# Editing an antibody against the terminase small subunit

Our target is the terminase small subunit: MGNCEKNDWTKTKQYRNLKRFMIQDLENAGLNREPYLDMVGQYMAFWVQLQMLNQDINERGICVEYQNGNNQMGVTDNKSVAAAVRVNARMESILASLGYKARALKSGASAASGEDDEL

We start from this antibody Fv, numbered sequentially along each chain: VH: QVQLQQSGAEVKKPGESLKISCKGSGYDFALFDMGWVRQMPGKGLEWMGIINPSKSKTRYSPSFQGQVTISADKSISTAYMQWSSLKASDTAMYYCARIANNLFPTPFDRNHRYIAIWGQGTMVTVSS VL: DIQMTQSPSTLSASVGDRVTITCRASQSIFDDVAWYQQKPGKAPKLLIYQTEVLQSGVPSRFSGSESGTEFTLTISSLQPDDFATYYCQQEYKYLFTFGQGTKLEIK

Computed backbone of the complex, before any changes:
Amino acid sequence: MGNCEKNDWTKTKQYRNLKRFMIQDLENAGLNREPYLDMVGQYMAFWVQLQMLNQDINERGICVEYQNGNNQMGVTDNKSVAAAVRVNARMESILASLGYKARALKSGASAASGEDDEL
Amino acid sequence: QVQLQQSGAEVKKPGESLKISCKGSGYDFALFDMGWVRQMPGKGLEWMGIINPSKSKTRYSPSFQGQVTISADKSISTAYMQWSSLKASDTAMYYCARIANNLFPTPFDRNHRYIAIWGQGTMVTVSS
Amino acid sequence: DIQMTQSPSTLSASVGDRVTITCRASQSIFDDVAWYQQKPGKAPKLLIYQTEVLQSGVPSRFSGSESGTEFTLTISSLQPDDFATYYCQQEYKYLFTFGQGTKLEIK
């Protein structure tokens, strides 16, 4: 997996703000203890992995060329796509265990005008 | 590798029509939005508009709404910009731009749009 | 309307200097900023996205930060290859807005 690159996503504003937000939610609900703190930690670790996987897919695409022999060239799936699907699914499971609903959270985070943002 | 190859330079007279192209290769063309950026000689970068090639949906910068037509043909992985009647003020470099996107967004993240892949540019000169 | 006011318009500096370029958003924005480098006759090149994340292959002497509505690109030790024009960019609902550009001249 190509996720040993130079960016440290744990030092980003997005990482800090998200982690702070999730911990604050636990505090407001009286749940800032184990196992809920561990779940936030796992979510953040997967979040970092997902950022690296998304970066790779943006740079290399969802299909990549490979050489499978001296005169054989082919195209195969970018392995980061399958990994991203698995990581995203685990993150959704953690959110469900913490009681979040993705629709409500996205609404609050997007703020601006919401429903006309799609192409 | 991911590449955007634009059509060649154009020299035109005012009133003429023009269609320039941007061919994407090395990636699934329909999965990424394509944008267009104008740069007038000696000036900065100006956003013109964007197309989702899968849905053929466009969104134009207010400054360019009604001035140009953006389109795409996903069967040949090509985006287009088209003028029905060129003006001398259309003299500029035109770049196509593949929009980076968060393909697996999380509920808390905004979709961060930026441009990592640029075409080489098409110079359009409009003069009498 | 979100405007990005970039300063300075032109900057002269020596090799080894620490250089900062700023962009101010006309209002509070939720979106992160990208920074581009453009050399004469070439397409822009992405340096930084999401305010502070380095694009692959960009030297670590480049960094980005923000404070309020002000966004900063920093080159910690200017190199001869850094002669170029720099642009900031924000995006909101598929409307991209670029700063006016900063021409960095090395002297």
């Amino acid at each position: 997996m190509g996720n040993c690159e130079k960016n440290d996503w744990t030092k980003t504003k997005q990482y800090r703000n998200l982690k702070r937000f999730m911990i604050q939610d636990l505090e407001n609900a009286g749940l800032n203890r184990e196992p809920y703190l561990d779940m936030v930690g796992q979510y953040m670790a997967f979040w970092v992995q997902l950022q690296m996987l998304n970066q790779d897919i943006n740079e290399r695409g969802i299909c990549v060329e490979y050489q499978n022999g001296n005169n054989q060239m082919g195209v195969t799936d970018n392995k980061s796509v399958a990994a991203a699907v698995r990581v995203n699914a685990r993150m959704e499971s953690i959110l469900a265990s913490l009681g979040y609903k993705a629709r409500a959270l996205k609404s609050g985070a997007s703020a601006a005008s919401g429903e006309d943002d799609e192409l | 590798q991911v590449q955007l190859q634009q059509s060649g330079a154009e020299v035109k007279k005012p009133g003429e029509s023009l269609k320039i192209s941007c061919k994407g290769s090395g990636y699934d063309f329909a999965l990424f939005d394509m944008g267009w950026v104008r740069q007038m000689p000696g000036k900065g970068l100006e956003w013109m508009g964007i197309i989702n090639p899968s849905k053929s949906k466009t969104r134009y910068s207010p400054s360019f709404q009604g001035q140009v037509t953006i389109s795409a043909d996903k069967s040949i992985s090509t985006a287009y910009m088209q003028w029905s009647s060129l003006k001398a003020s259309d003299t500029a470099m035109y770049y196509c731009a593949r929009i980076a996107n968060n393909l697996f967004p999380t509920p808390f993240d905004r979709n961060h749009r930026y441009i990592a892949i640029w075409g080489q540019g098409t110079m359009v000169t409009v003069s009498s | 309307d979100i405007q990005m006011t970039q300063s300075p318009s032109t900057l002269s500096a020596s090799v080894g200097d620490r250089v900062t370029i700023t962009c101010r958003a006309s209002q509070s924005i939720f979106d992160d900023v990208a920074w581009y480098q453009q050399k004469p006759g070439k397409a822009p090149k992405l340096l930084i996205y999401q305010t502070e994340v380095l694009q692959s292959g960009v030297p670590s002497r480049f960094s980005g930060s923000e404070s309020g509505t002000e966004f900063t690109l920093t080159i910690s030790s200017l190199q001869p290859d850094d002669f170029a024009t720099y642009y900031c960019q924000q995006e909101y609902k598929y409307l991209f807005t670029f700063g006016q550009g900063t021409k960095l001249e090395i002297k």

Nothing here has been measured, and every structure and outcome we discuss is a computed prediction.

## Light-chain p.Val53Lys

We begin in CDR-L2, where Val53 rests against target Asn7 and Trp9. If we edit the binder by p.Val53Lys, it is predicted to bind less strongly. The variant has no reliable docked position, so we can only infer that a charge suits the tryptophan poorly. The starting design remains the current lead.

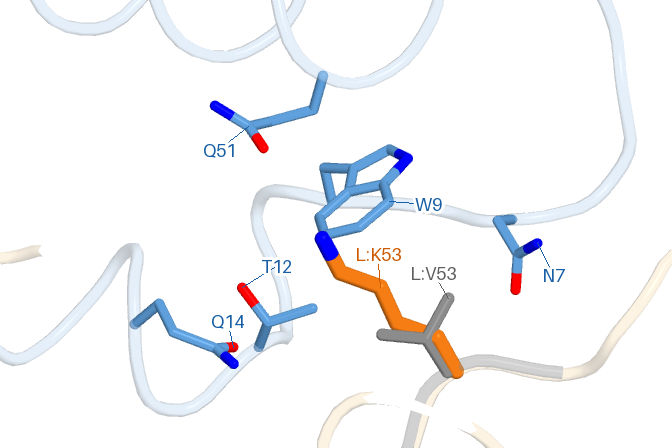
Light-chain p.Val53Lys, laid onto the earlier pose, appears near target Asn7 and Trp9, with the old side chain gray, the new one orange and target residues blue. Each close-up shows one of several predicted models, with close polar atoms joined by dashes; the text follows the consensus of the predictions, so the two can differ.

## Heavy-chain p.Ala116Asn

Here we examine p.Ala116Asn in CDR-H3, where the alanine makes no consistent contact. Predicted binding is enhanced, and this becomes the current lead. The asparagine just reaches target Asn58, while heavy-chain Thr106 loses target Met91. An amide could suit that polar neighbor, though so faint a contact explains little.

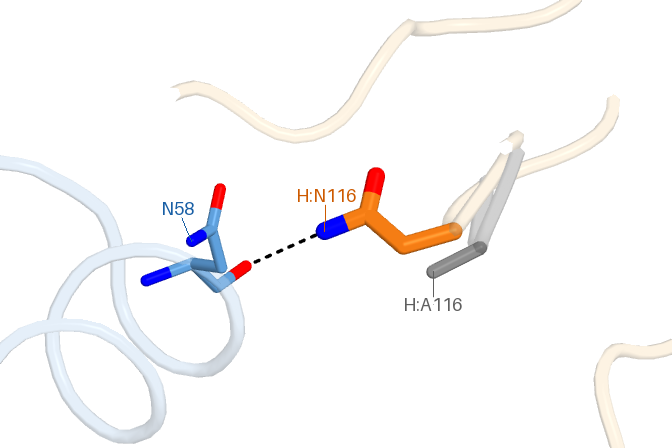
Heavy-chain p.Ala116Asn is shown with target Asn58.

## Heavy-chain p.Arg59Lys, p.Arg98Asn and p.Phe108Tyr; light-chain p.Ser56Thr

On the heavy chain, Arg59 lies against target Leu119, Arg98 hydrogen-bonds to the target Asn58 backbone, and Phe108 sits among target Leu18, Phe21, Tyr43, Leu95, Tyr100 and Leu105. Light-chain Ser56 grazes target Gln55 and Glu59.

According to the prediction, these edits make the binder far worse at holding the target, so we drop them. No convincing complex emerges. A hydroxyl in a hydrophobic pocket or a shortened hydrogen-bond donor could be responsible, but we cannot separate the edits.

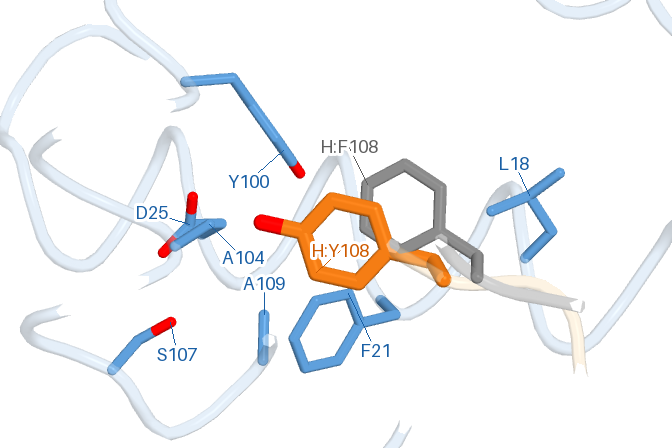
Heavy-chain p.Phe108Tyr is shown with target Leu18, Phe21 and Tyr100.

## Heavy-chain p.Asn111Arg

Asn111, in CDR-H3, has no regular partner on the target. With p.Asn111Arg, the binder is expected to bind about as strongly, and the current lead stands. The arginine meets Asp116 in the target's acidic tail, but light-chain Glu66 and Lys93 lose target Lys13 and Asp117, respectively. Perhaps these changes cancel.

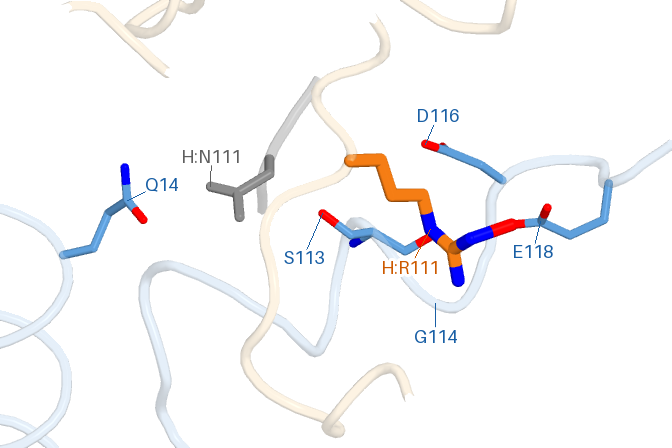
Heavy-chain p.Asn111Arg is shown with target Asp116 and Glu118.

## Heavy-chain p.Pro107Ile, p.Phe108Leu and p.Asn111Arg; light-chain p.Val53Ile

Now we examine that arginine in company. Heavy-chain Pro107 touches target Leu95 and Leu105, Phe108 occupies the hydrophobic pocket, and Asn111 is unengaged. Light-chain Val53 leans on target Asn7 and Trp9. Modelled binding is enhanced, and we carry all four edits forward.

Heavy-chain Leu108 nestles against target Leu18, Met22, Leu95 and Tyr100, Ile107 makes only glancing contacts, and Arg111 forms a salt bridge with target Glu118. Light-chain Ile53 keeps valine's partners. Heavy-chain Thr106 also gains a hydrogen bond to target Tyr43. The loop may be better seated, but no single edit can take the credit.

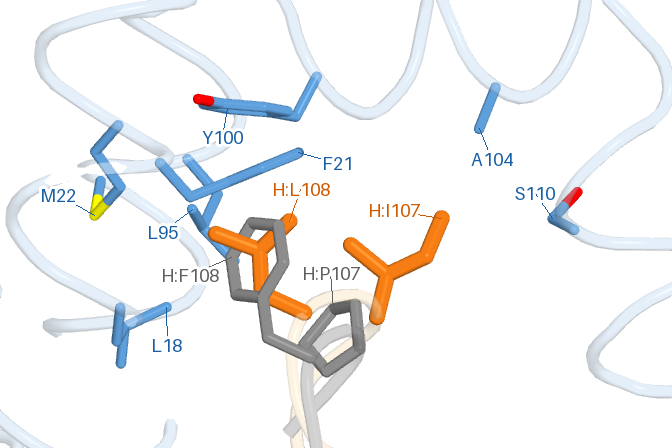
Heavy-chain p.Phe108Leu and p.Pro107Ile are shown with target Leu18, Met22, Leu95 and Tyr100.

## Heavy-chain p.Phe104Tyr; light-chain p.Gln50Tyr

Heavy-chain Phe104, in CDR-H3, lies against target Leu50, Ala84, Val85 and Asn88. Light-chain Gln50, in CDR-L2, hydrogen-bonds to target Gln14. The prediction is that this pair makes the binder worse at holding the target, so we keep the current lead.

Heavy-chain Tyr104 loses target Leu50. Light-chain Tyr50 touches target Trp9 and Gln14, but the hydrogen bonds are gone. Either a hydroxyl on a largely nonpolar patch or the missing amide might be the cost.

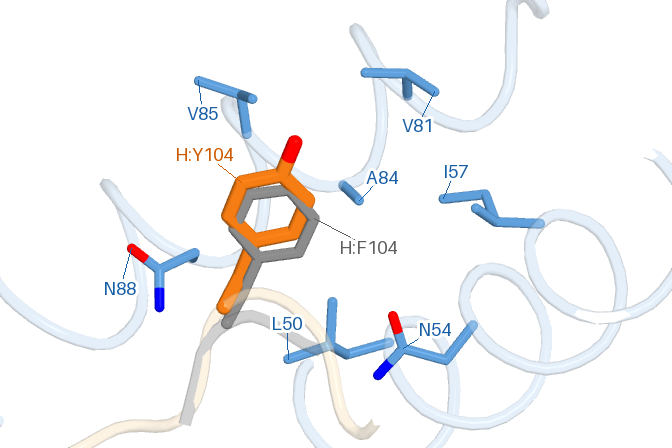
Heavy-chain p.Phe104Tyr is shown with target Leu50, Ala84, Val85 and Asn88.

## Heavy-chain p.Pro105Ala

One step along CDR-H3, Pro105 brushes target Asn88 and Glu92. If we make p.Pro105Ala, the binder is predicted to bind more strongly, and we adopt it.

The alanine adds only a light touch on target Leu50. Look at its neighbor, though: heavy-chain Phe104 gains target Ile57 and moves its backbone hydrogen bond from target Asn88 to Asn54. Removing proline's ring probably lets the loop settle differently.

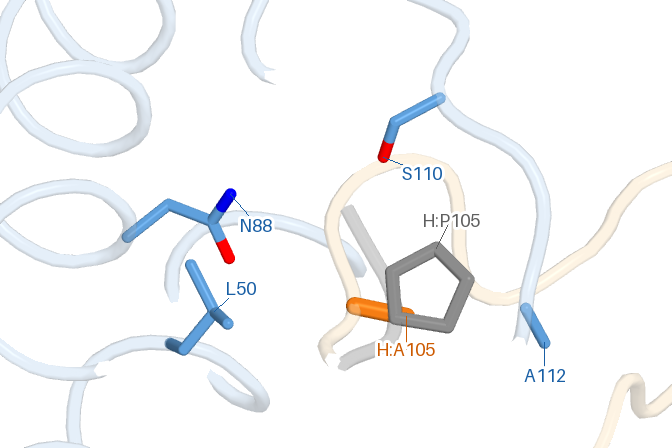
Heavy-chain p.Pro105Ala is shown with target Leu50 and Asn88.

## Heavy-chain p.Leu103Val and p.Leu108Phe

Here we examine two CDR-H3 leucines. Leu103 contacts target Ile57 and Asn58, and Leu108 fills the pocket around target Leu18 and Tyr100. Predicted binding is greatly diminished, and both leucines stay.

The variant cannot be placed with confidence. Valine may be too short, or phenylalanine may no longer fit the edited loop. Remember that earlier leads accommodated phenylalanine here.

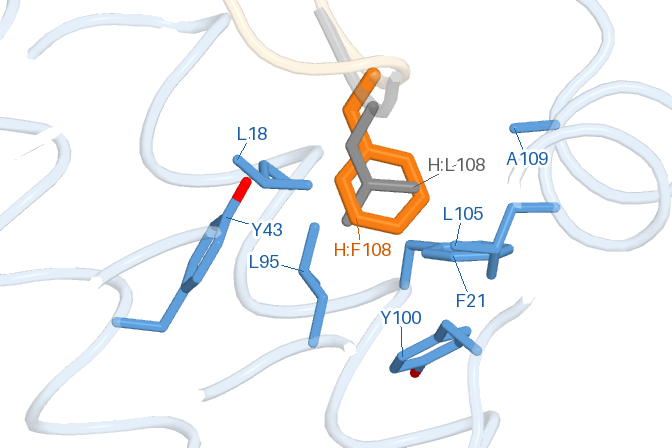
Heavy-chain p.Leu108Phe is shown with target Leu18, Tyr43, Leu95 and Tyr100.

## Heavy-chain p.Ala105Pro, p.Ile107Pro and p.Arg111Asn; light-chain p.Tyr94Phe

The heavy-chain edits restore starting residues where Ala105 skims target Leu50, Asn88 and Glu92, Ile107 touches target Tyr100, and Arg111 pairs with target Glu118. Light-chain Tyr94, in CDR-L3, lies along target Glu118 and Leu119, hydrogen-bonding to the latter's backbone.

By the prediction, this variant is worse at holding the target, and we set it aside. Heavy-chain Pro107 touches target Leu95, and Asn111 offers a hydrogen bond to target Asp117 in place of the salt bridge. Light-chain Phe94 keeps its packing but loses its hydrogen bond. A stiffer loop and a looser hold on the tail may both contribute.

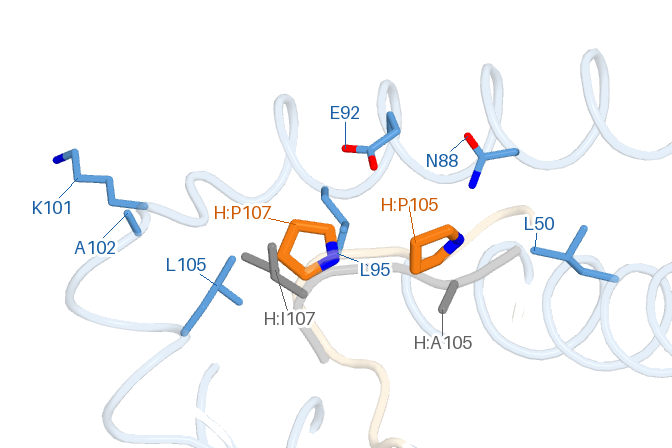
Heavy-chain p.Ile107Pro and p.Ala105Pro are shown with target Leu50, Asn88, Glu92 and Leu95.

## Heavy-chain p.Asp109Thr; light-chain p.Tyr94Gly

Heavy-chain Asp109, in CDR-H3, hydrogen-bonds to target Trp47, while light-chain Tyr94 holds the end of the tail. Edited at both, the binder is expected to bind far less strongly, so the current lead is unchanged.

The threonine only grazes target Trp47 and nearby residues, the glycine has no lasting contact, and heavy-chain Arg111 loses its salt bridge. We have probably weakened two separate anchors at once.

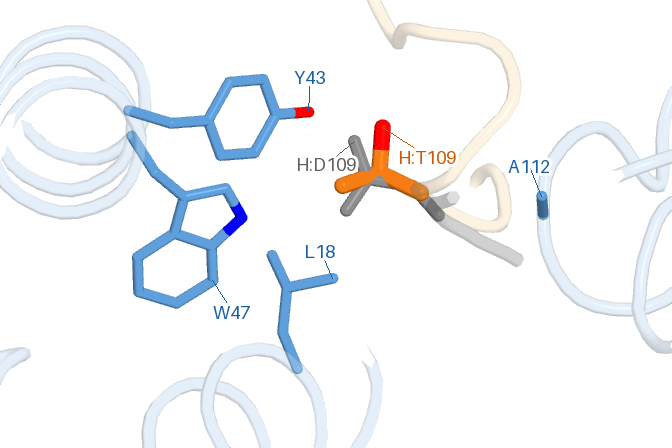
Heavy-chain p.Asp109Thr is shown with target Leu18, Tyr43 and Trp47.

## Heavy-chain p.Ala100Leu and p.Tyr114Gly; light-chain p.Ser56Met and p.Tyr94Trp

Next we examine heavy-chain Ala100, which sits against target Asn58, and Tyr114, which just reaches it. On the light chain, the Ser56 backbone hydrogen-bonds to target Glu59, and Tyr94 holds the tail. Computed binding is sharply diminished, and we keep none of these edits.

There is no trustworthy complex to inspect. The larger side chains may crowd the interface, or glycine may loosen CDR-H3.

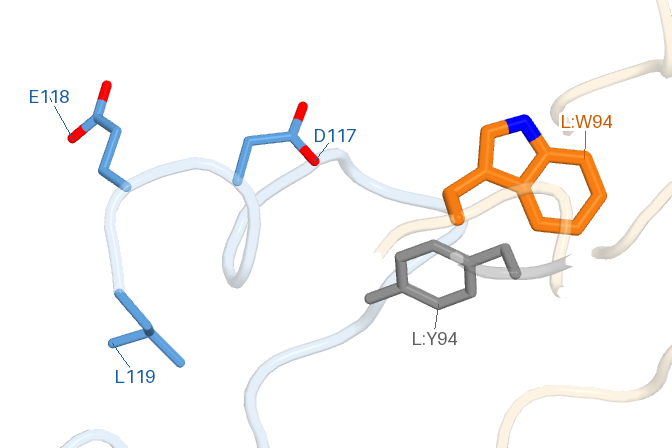
Light-chain p.Tyr94Trp is shown with target Asp117, Glu118 and Leu119.

## Heavy-chain p.Ile107Thr and p.Arg110Lys

Back in CDR-H3, Ile107 rests on target Tyr100, and Arg110 has a marginal contact with target Ala112. According to the prediction, these edits leave the binder much worse at holding the target, and we discard them.

Thr107 leaves target Tyr100 and only skims Leu105, Ala109 and Ser110 there, while Lys110 finds no stable partner. Lost hydrophobic surface could matter, as could arginine's guanidinium group, since the charge itself is preserved.

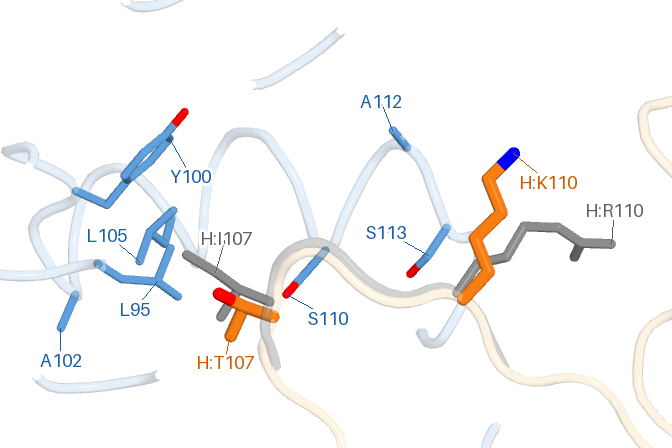
Heavy-chain p.Ile107Thr and p.Arg110Lys are shown with target Tyr100, Leu105 and Ala112.

## Heavy-chain p.Asp28Tyr

Over in CDR-H1, Asp28 touches Ile62 on a target strand. If we introduce p.Asp28Tyr, the binder should, by prediction, bind about as strongly. The tyrosine meets the same isoleucine, which suggests a tolerant position at the rim. We stay with the current lead.

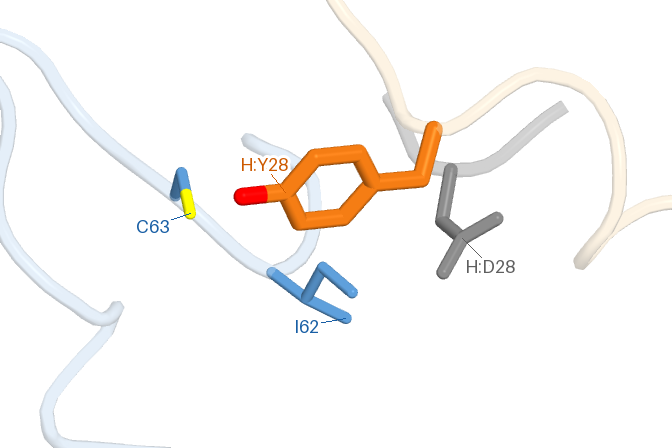
Heavy-chain p.Asp28Tyr is shown with target Ile62 and Cys63.

## Light-chain p.Ser56Thr

Here p.Ser56Thr is examined alone, at the CDR-L2 serine whose backbone hydrogen-bonds to target Glu59. Predicted binding is essentially unaffected, so the serine stays.

Threonine hydrogen-bonds to target Gln55 and Glu59, while heavy-chain Ile107 and light-chain Gln50 lose packing contacts. Either small hydroxyl residue seems adequate, hinting that this edit was not the main problem in its earlier combination.

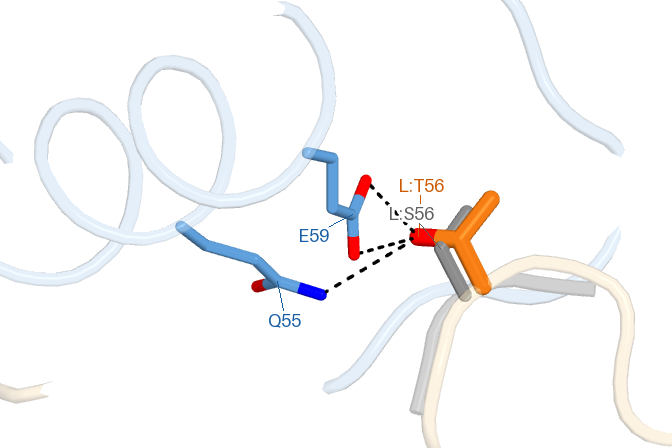
Light-chain p.Ser56Thr is shown with target Gln55 and Glu59.

## Heavy-chain p.Phe104Leu

Phe104 now spans target Leu50, Ile57, Ala84, Val85 and Asn88, with its backbone bonded to target Asn54. The prediction says p.Phe104Leu makes the binder far worse at holding the target, and we keep phenylalanine.

No dependable binding mode is found. Leucine is also hydrophobic, so the patch probably needs the ring's breadth. Together with the tyrosine variant, this suggests a preference for an unsubstituted ring.

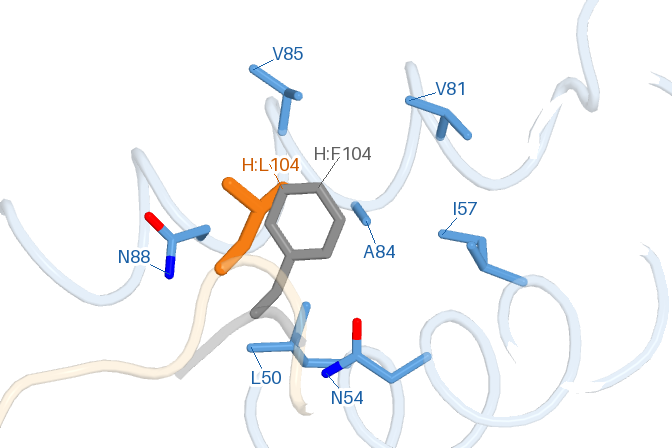
Heavy-chain p.Phe104Leu is shown with target Leu50, Ile57, Ala84 and Val85.

## Light-chain p.Tyr49Phe and p.Leu54Phe

Framework Tyr49 lightly touches target Trp9 and Gln55, and the backbone of Leu54, in CDR-L2, hydrogen-bonds to target Asn7. With both edits, the binder is predicted to bind more strongly, and this becomes the current lead.

Phe49 sits more firmly against target Trp9 and Gln55. Phe54 covers target Lys6 and Asn7, keeping its backbone bond and adding one to target Gln55. Light-chain Gln50 moves from target Gln14 to Trp9. Closer aromatic packing is a plausible reason, though we cannot divide the credit.

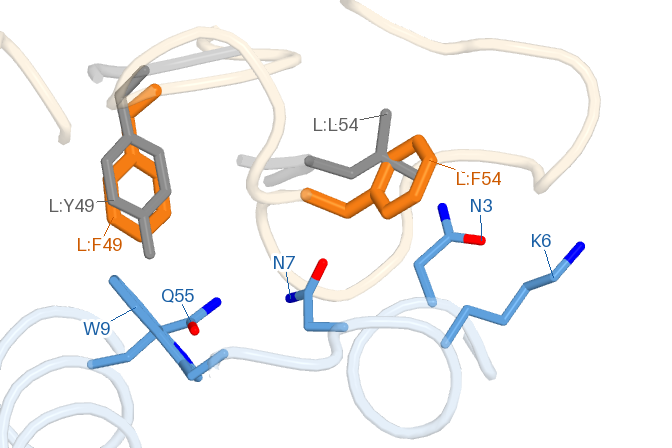
Light-chain p.Leu54Phe and p.Tyr49Phe are shown with target Lys6, Asn7, Trp9 and Gln55.

## Heavy-chain p.Arg110Asn

Here we examine Arg110 by itself, a CDR-H3 residue that skims target Ser113 and Glu115. Modelled binding is greatly diminished by p.Arg110Asn, so the arginine stays.

The asparagine makes no persistent contact. Heavy-chain Arg111 loses its salt bridge to target Glu118, and heavy-chain Ala100 and Leu103 lose target Asn58. Arg110's faint contacts hardly explain this. Given the lysine variant too, arginine may help organize the loop beside the acidic tail.

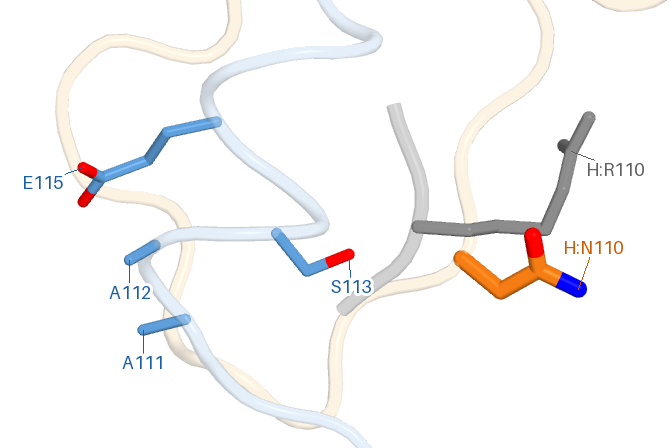
Heavy-chain p.Arg110Asn is shown with target Ser113 and Glu115.

## What this target wants

Our best design overall is the one that added the two light-chain phenylalanines: VH: QVQLQQSGAEVKKPGESLKISCKGSGYDFALFDMGWVRQMPGKGLEWMGIINPSKSKTRYSPSFQGQVTISADKSISTAYMQWSSLKASDTAMYYCARIANNLFATILDRRHRYINIWGQGTMVTVSS VL: DIQMTQSPSTLSASVGDRVTITCRASQSIFDDVAWYQQKPGKAPKLLIFQTEIFQSGVPSRFSGSESGTEFTLTISSLQPDDFATYYCQQEYKYLFTFGQGTKLEIK

It carries heavy-chain p.Pro105Ala, p.Pro107Ile, p.Phe108Leu, p.Asn111Arg and p.Ala116Asn, with light-chain p.Tyr49Phe, p.Val53Ile and p.Leu54Phe. Its predicted binding is far better than the starting design's, and its modelled interface is confident.

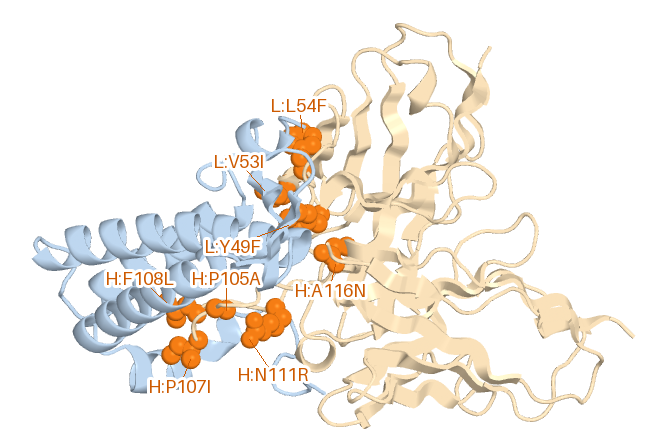
The whole final complex is shown with the target pale blue, the binder pale orange and side chains that differ from the start as orange spheres.

On the target's helices, the predictions favor a hydrophobic CDR-H3. Heavy-chain Phe104 covers target Leu50, Ile57, Ala84 and Val85, with alanine preferred to proline next door. Heavy-chain Leu103 meets target Ile57, and Leu108 fills the pocket around target Leu18, Met22 and Leu95. Polar partners surround these: heavy-chain Thr106 for target Tyr43, Asp109 for target Trp47, and Arg98 and Asn116 for the target Asn58 backbone.

At the target's acidic tail, they favor keeping heavy-chain Arg110. Heavy-chain Arg59, Arg111 and Arg113 supply salt bridges, although Arg111 alone brought no clear gain, and light-chain Tyr94 holds target Leu119. Around target Asn7 and Trp9, they favor nonpolar side chains at light-chain positions 49, 53 and 54.

The clearest things to avoid, because each was examined alone, are leucine at heavy-chain 104, asparagine at heavy-chain 110 and lysine at light-chain 53. Replacing heavy-chain Asp109 or light-chain Tyr94 also looks risky in the predictions, though we saw those edits only in combinations.